Side-chain swaps in a nanobody against a LysR family regulator

The target is a LysR family transcriptional regulator from Pseudomonadota, possibly a single domain of it. The binder is a 115-residue nanobody (VHH), numbered sequentially along its chain.

Target sequence: MPASRIPSLNWLRVFEAAAQTESFARAAERLNMSAAAVSQQIKALESHLGRELFTREAKRVVLTEVGRSFLPAVQQSLYSVETTAAALFGTR

Starting nanobody: QVQLQESGGGLVQPGGSLRLSCAASGSVSSIYSEGWYRQPPGKQREWVATIYASGITYYADSVKGRFAISRDNAKNTVYLQMNDLKPEDTAVYYCNAWAGAKRSWGQGTQVTVSS

Computed backbone of the complex, before any changes:
């Protein structure tokens, strides 16, 4: 995979938070961002990848089939960096 | 496959405490995160708390300072300690786990905070 195809880590962090919280507003709370910024970063990620990762149901934000398939790779990547940094540099 | 079993719900007075448990079985080594969600009467399910395999935790603003999520890895059990309970906390509480692309849910446990 060319380096230019790797999404921003900030976009991936926002994607994972939105998947967990099922709400762009709740993801924004968790990340100390505005809901508009969360929505814009998800849109940027989807544009970069060429596929939608979330649908909008009337009551909450829901992963698409592609979004569900992508989530494990995102989580494993973020988890690996996070745990390795904690082990090497201490818990923040 | 991960199976989840909740326990610890019940009736409590305002200001009281409860501890919910969520025992996981099956392919537990593949779990990257677990969480608690609640569905108040007549309302949409809402996120309450998350704990990652790393031990990092997050809480919804409405429960910060009152609720604490924790995990006992030896027992494959996640807890939600709920303190200073309010009538607004009345809901069916569900635990949830992400393991790979699969999201597993428990059956739910009722928490009722009587006024």
């Amino acid at each position: 995979m060319p380096a230019s195809r790797i999404p921003s880590l900030n976009w991936l962090r926002v994607f994972e938070a939105a998947a967990q919280t099922e709400s762009f507003a709740r993801a924004a709370e968790r990340l100390n961002m505005s809901a508009a910024a969360v929505s814009q970063q998800i849109k940027a990620l989807e544009s970069h990848l060429g596929r939608e990762l979330f649908t909008r149901e009337a009551k909450r934000v829901v992963l698409t089939e592609v979004g569900r398939s992508f989530l494990p790779a995102v989580q494993q990547s973020l988890y690996s960096v996070e745990t390795t940094a904690a082990a090497l540099f201490g818990t923040r | 496959q991960v199976q989840l079993q909740e326990s610890g719900g019940g009736l409590v007075q305002p200001g009281g405490s409860l501890r919910l448990s969520c025992a996981a079985s099956g392919s537990v080594s593949s779990i990257y995160s677990e969480g608690w969600y609640r569905q108040p009467p007549g309302k949409q399910r809402e996120w309450v708390a998350t704990i990652y395999a790393s031990g990092i935790t997050y809480y919804a603003d409405s429960v910060k300072g009152r609720f604490a999520i924790s995990r006992d890895n030896a027992k494959n059990t996640v807890y939600l300690q709920m303190n200073d309970l309010k009538p607004e906390d009345t809901a069916v509480y569900y635990c949830n786990a992400w393991a790979g692309a699969k999201r597993s849910w428990g059956q739910g446990t009722q928490v009722t905070v009587s006024s």

The site is largely helical. On the target, E16, Q20, T21, E29 and R30 make up one side and L71, P72, Q75, Y79 and E82 the other, with E22 and K59 in loops and R60 and L63 in strands. All structures and binding effects below are computed predictions, not experimental measurements. Each mutant is made from, and compared with, the best design so far.

Mutant 1. The Y32W and Y58P variant probably binds much less strongly. Beforehand, binder Y32 in CDR1 rests against target Q76, and binder Y58 in CDR2 lies along target R30. The mutant cannot be placed reliably on the target. Tryptophan changes the ring's size and polarity, while proline removes an aromatic partner for arginine and constrains the backbone. Either could be responsible.

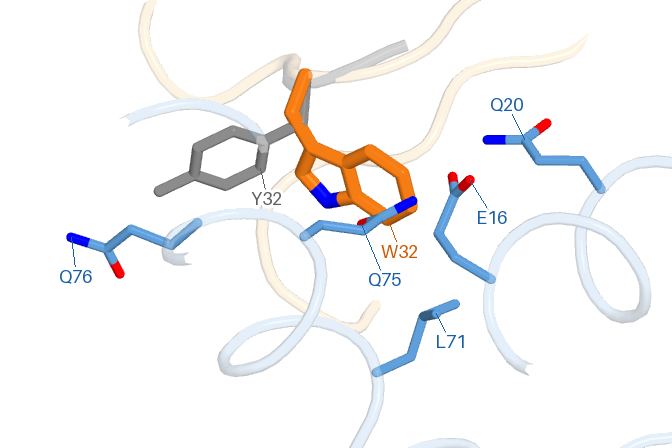
Y32W on the earlier pose near target Q20, Q75 and Q76, with the old side chain gray, the new one orange and target residues blue. Each close-up shows one of several predicted models, with close polar atoms joined by dashes; some don't hold up in repeat predictions, and the text doesn't count them.

Mutant 2. Introducing S33E and A53V gives a steep decline in predicted binding. Binder S33 in CDR1 ordinarily hydrogen-bonds to target Q20, and A53 in CDR2 sits against target Y79. No dependable binding mode emerges. Glutamate adds length and charge, and valine adds branching, so both may fit poorly where small residues served.

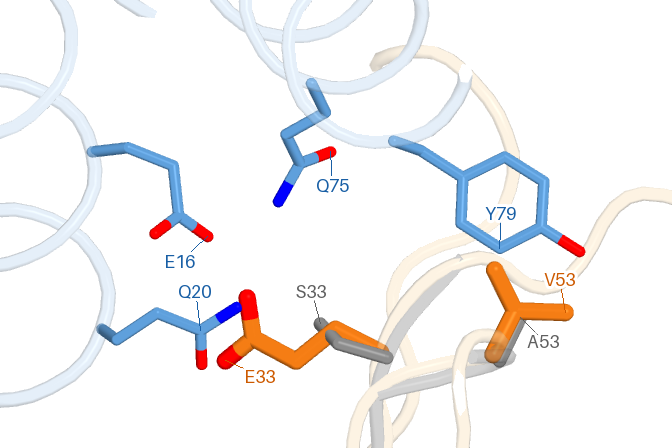
S33E and A53V on the earlier pose, with target E16, Q20 and Y79.

Mutant 3. The CDR2 swaps T50E and I56L render the modelled binder far less sticky toward the target. Binder T50 originally grazes target Q20, and I56 leans on target E82. The mutant's position is uncertain. A new carboxylate near an already acidic site may be costly, but its effect cannot be separated from that of leucine.

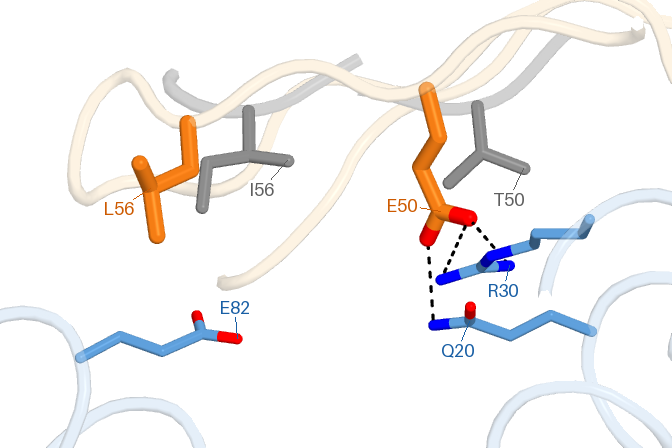
T50E and I56L, with target Q20, R30 and E82.

Mutant 4. The predicted verdict on S33W and A53M is reduced binding. The tryptophan lies against target Q20 and Q75 but gives up the serine's hydrogen bond, and the methionine only brushes target Y79, where alanine sat snugly. Binder Y52 gains a hydrogen bond to Q20, evidently without making up the loss. Added bulk does not seem to improve the fit here.

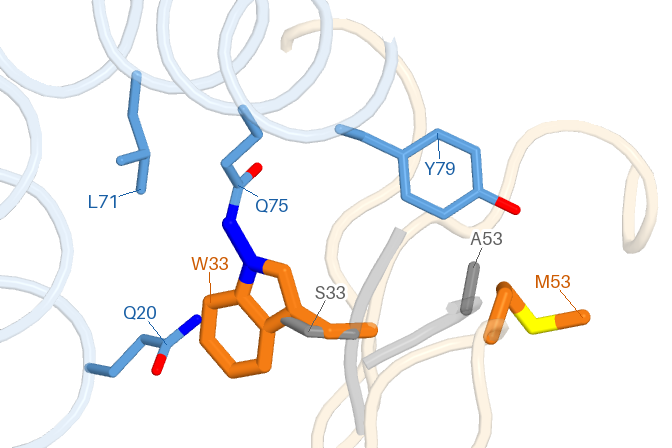
S33W and A53M, with target Q20, Q75 and Y79.

Mutant 5. With Y32F and Y58M, the nanobody probably binds far less strongly. The tyrosines that met target Q76 and R30 are gone, and no trustworthy complex forms. Phenylalanine lacks only the hydroxyl, whereas methionine loses the whole ring. An aromatic residue at binder position 32 is thus not enough to rescue this pair.

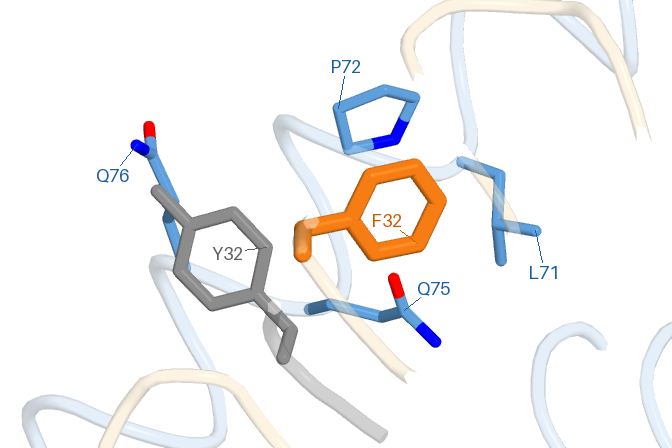
Y32F, with target L71, P72, Q75 and Q76.

Mutant 6. Introduce S33L and W98L, and the computed result is a decline in binding. L33 loses the hydrogen bond to target Q20 and finds no lasting partner. In CDR3, W98 covered target L63 and L71, whereas L98 meets P72 and Q75. The nanobody shifts, and its framework loses the Y37 hydrogen bond to the target Q20 backbone, the Q44 contact with target K59 and the R45 salt bridge with target E22. One or both original residues appear to keep the wider interface aligned.

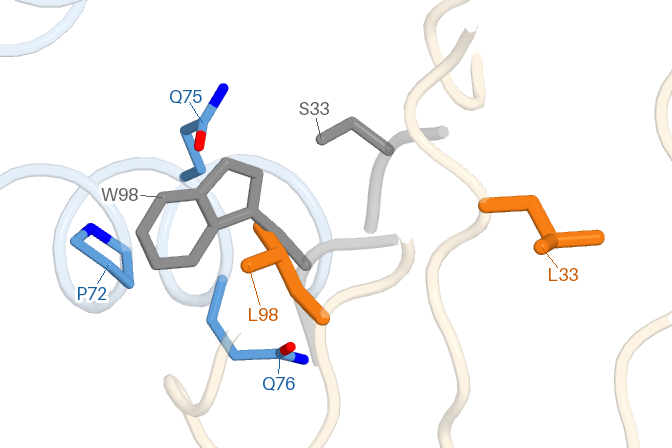
W98L and S33L, with the old binder laid onto the new pose, near target P72, Q75 and Q76.

Mutant 7. Y52F and R103N are predicted to leave the binder much less sticky. Binder Y52 in CDR2 lies against target E16 and R30 and hydrogen-bonds to both, while R103 in CDR3 forms a salt bridge with target E22. The mutant has no convincing placement. Losing the hydroxyl, the positive charge or both plausibly removes important polar anchoring.

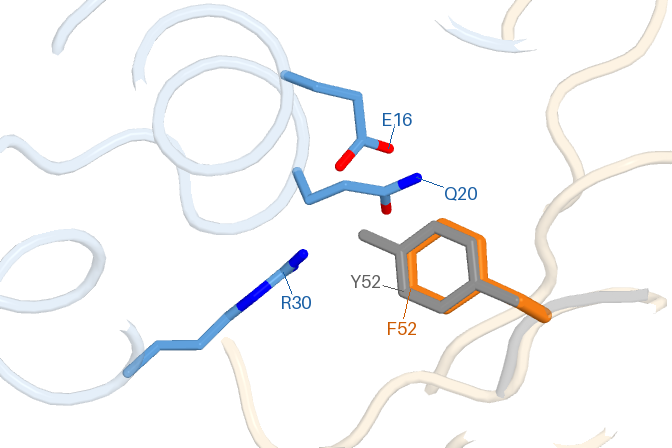
Y52F on the earlier pose, with target E16, Q20 and R30.

Mutant 8. For S33D and T50V, the computed verdict is sharply reduced binding. Both original binder residues adjoin target Q20, S33 through a hydrogen bond and T50 only lightly. The new complex is unresolved. Aspartate might be repelled by nearby target E16, and valine keeps threonine's shape without its hydroxyl.

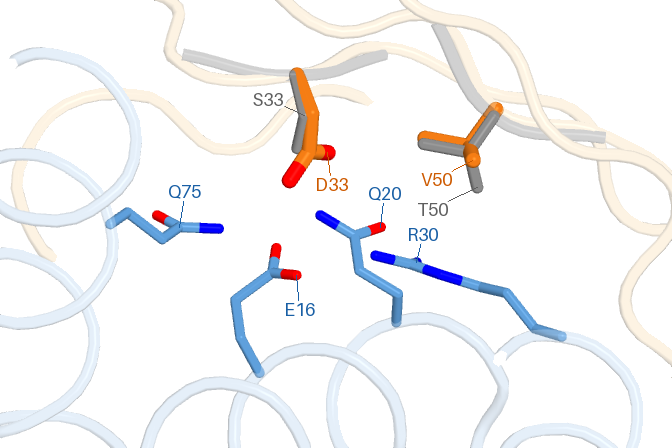
S33D and T50V on the earlier pose, with target E16, Q20 and R30.

Mutant 9. The S54D and I56T variant probably binds much more weakly. These CDR2 positions previously contacted target Y79 and E82, respectively, and the mutant yields no reliable arrangement. Aspartate would bring a negative charge close to E82, making repulsion a reasonable but unproven explanation.

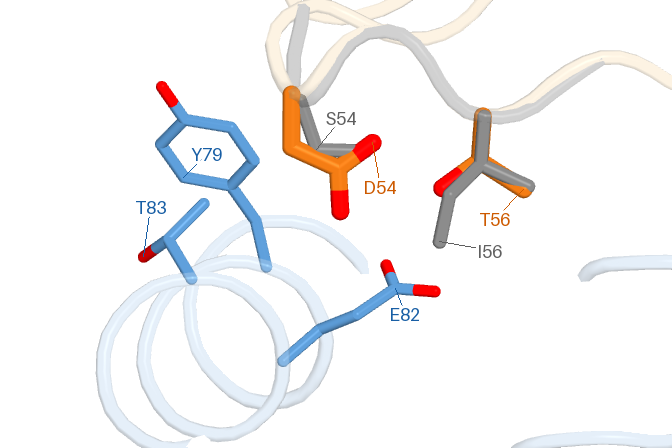
S54D and I56T on the earlier pose, with target Y79, E82 and T83.

Mutant 10. Introducing E34V and A101G brings an improvement in predicted binding. Binder position 34 in CDR1 makes no persistent target contact with either side chain. In CDR3, alanine rested on target P72, while glycine only skims R68 and P72. Elsewhere, binder Y32 gains contact with target E16, and Y52 with target Q20. The swaps' own contacts do not explain the gain, though removing a charge or freeing the loop may help these tyrosines settle. Both swaps are carried forward in the new best design so far.

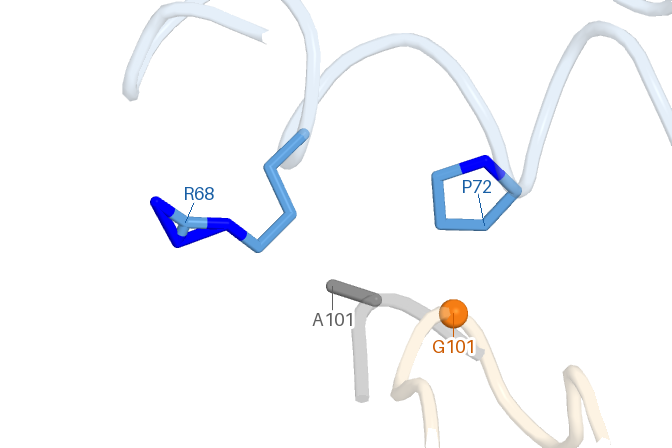
A101G, with target R68 and P72.

Mutant 11. S33Y and G101R make the binder far less sticky in the prediction. Large side chains replace the serine bonded to target Q20 and the glycine beside target R68 and P72, and no credible complex results. Tyrosine may not reproduce serine's close hydrogen bond, and arginine could be repelled by R68.

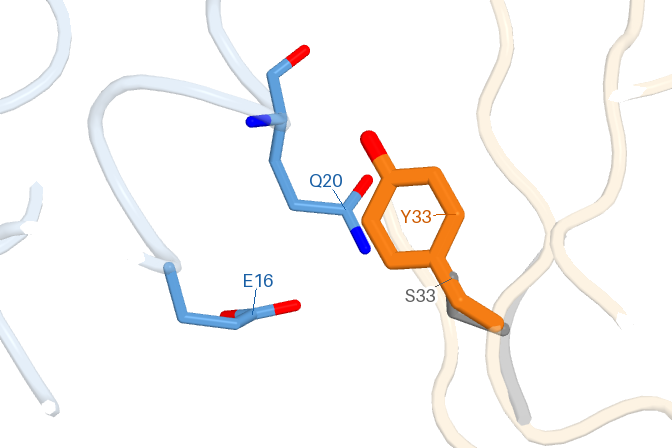
S33Y on the earlier pose, with target E16 and Q20.

Mutant 12. The predicted verdict on V28T and K102N is essentially unchanged binding. Binder position 28 in CDR1 stays clear of the target. In CDR3, K102 had no regular partner, and N102 just reaches target R68. Both positions appear peripheral, and neither swap is kept.

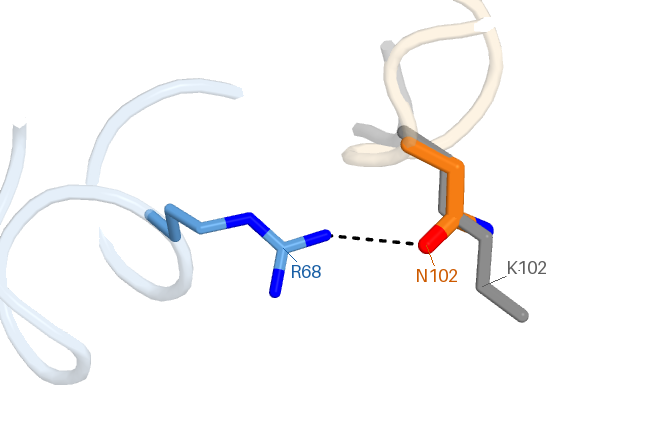
K102N, with target R68.

Mutant 13. The Y32R and S33G variant probably binds far less strongly. In the best design so far, binder Y32 nestles against target E16, Q75 and Y79, next to the bond between S33 and target Q20. The mutant cannot be positioned with confidence. Arginine could in principle pair with E16 but lacks the aromatic ring, and glycine has no hydroxyl to offer Q20.

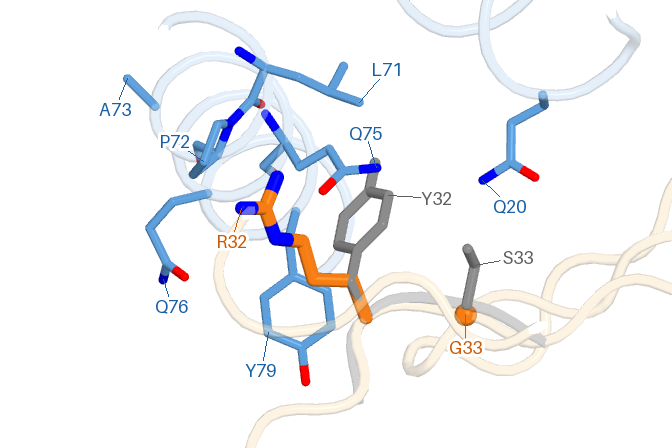
Y32R and S33G on the earlier pose, with target Q20, Q75, Q76 and Y79.

Mutant 14. Introduce I56T and G101S, and predicted binding shows no real shift. Binder T56 hydrogen-bonds to target E82, which isoleucine merely lay against, and S101 touches target R68 and P72 as lightly as glycine did. Binder Y32 loses contact with target E16, perhaps offsetting the new bond. Neither swap is kept. Tolerance of I56T here points toward S54D as the problem in mutant 9, although the backgrounds differ.

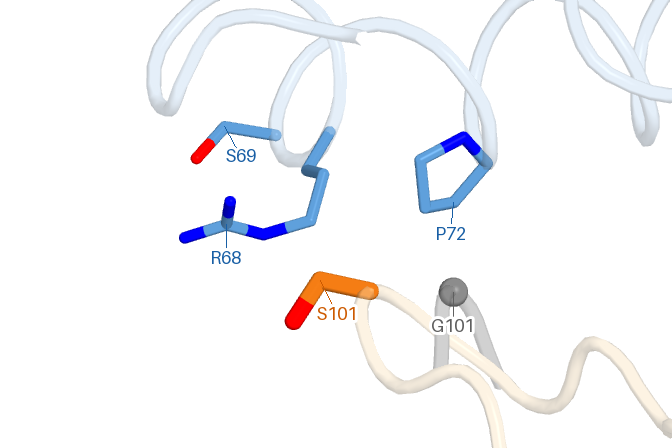
G101S, with target R68, S69 and P72.

Mutant 15. S54T and I56S render the modelled binder stickier toward the target. Binder S54 had only glancing contact with target Y79, E82 and T83, whereas T54 fits against Y79 and E82 and hydrogen-bonds to E82. S56 touches E82 more lightly than isoleucine did, and framework D61 gains a backbone hydrogen bond with target E29. Threonine's methyl and hydroxyl seem suited to neighboring aromatic and acidic residues, though the smaller S56 may also contribute. Both swaps join the best design so far.

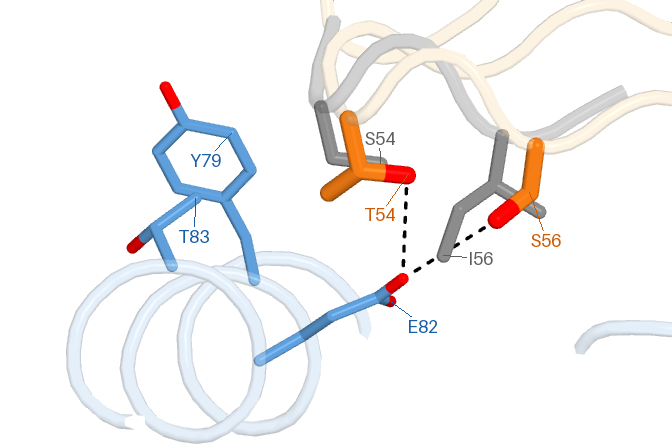
S54T and I56S, with target Y79, E82 and T83.

Mutant 16. The computed verdict on Y32K and Y58G is greatly reduced binding. The swaps remove one ring from target E16, Q75 and Y79 and another from target R30, leaving no well-defined complex. Lysine's possible attraction to E16 apparently cannot compensate for the combined loss.

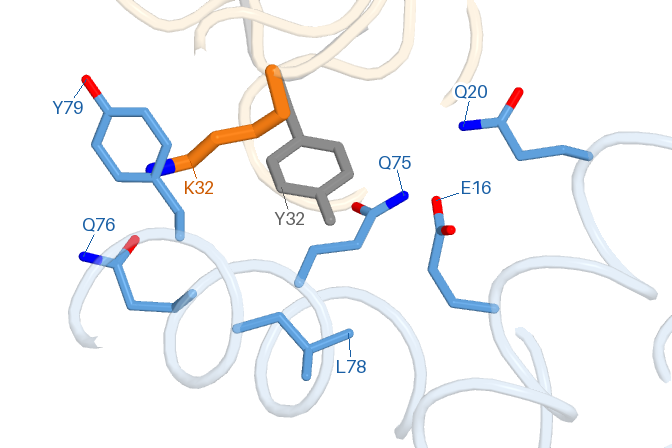
Y32K on the earlier pose, with target E16, Q75 and Y79.

Mutant 17. With Y32V and Y52R, the nanobody probably binds much less strongly. Binder Y32 and Y52 both contacted target E16, and Y52 also met Q20 and R30, hydrogen-bonding to E16 and R30. The mutant's placement is unreliable. Valine covers less surface than tyrosine, and an arginine that might suit E16 would also face the like charge of R30.

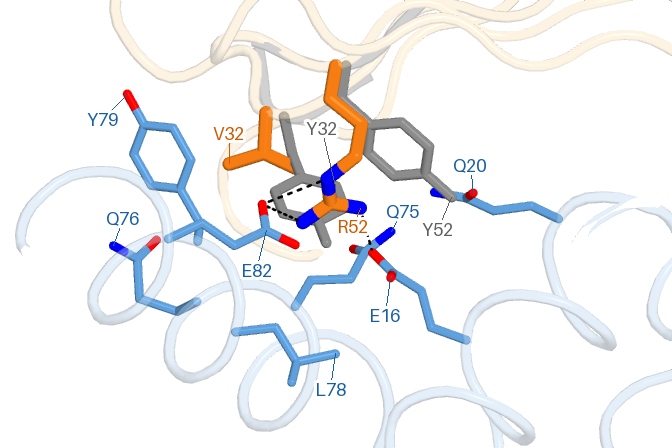
Y52R and Y32V, with target E16, Q20, Q75 and Y79.

Mutant 18. Introducing Y32S and S33D produces a large decline in expected binding. The ring against target E16, Q75 and Y79 disappears, and the hydroxyl bonded to target Q20 gives way to a carboxylate. No dependable complex is found, consistent with both CDR1 positions favoring their original side chains.

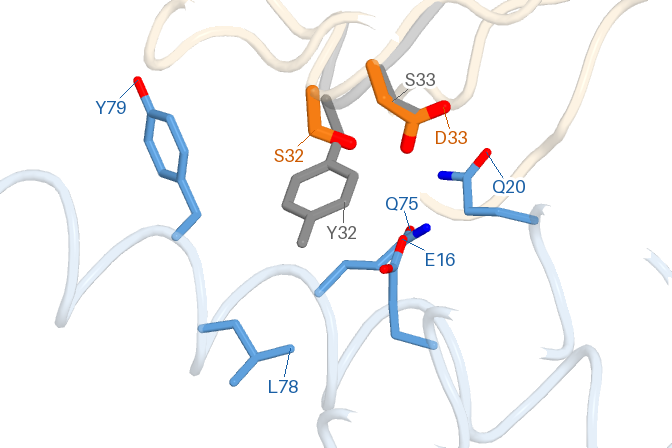
Y32S and S33D on the earlier pose, with target E16, Q20, Q75 and Y79.

The best design overall is mutant 15, carrying E34V, S54T, I56S and A101G. It is predicted to bind far better than the starting nanobody, with moderate confidence in its interface.

Final nanobody: QVQLQESGGGLVQPGGSLRLSCAASGSVSSIYSVGWYRQPPGKQREWVATIYATGSTYYADSVKGRFAISRDNAKNTVYLQMNDLKPEDTAVYYCNAWAGGKRSWGQGTQVTVSS

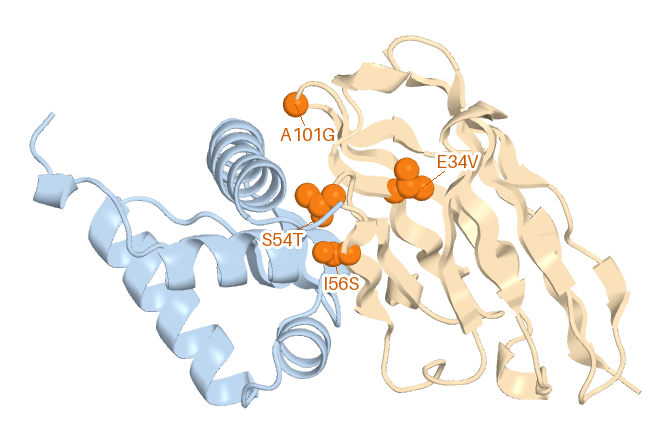
The whole final complex, with the target pale blue, the binder pale orange and side chains that differ from the start as orange spheres.

The predictions favor an aromatic center held by specific polar contacts. Binder Y32 covers target E16, Q75 and Y79, Y52 bridges E16 and R30, Y58 lies along R30, and W98 covers L63, L71 and Q75. Binder S33 supplies a small hydroxyl for target Q20, and A53 a compact contact with Y79. Every mutant altering any of these fares worse, although paired swaps leave individual contributions uncertain. The favored arrangement also retains binder R45 and R103 opposite target E22, with framework Y37 and W47 against Q20 and T21, respectively.

The predicted gains come from small, uncharged residues: threonine at binder position 54 with serine at 56, facing target E82, and valine at 34 with glycine at 101. The predictions argue against replacing the interface aromatics, altering S33, or adding acidic side chains at binder positions 33, 50 or 54.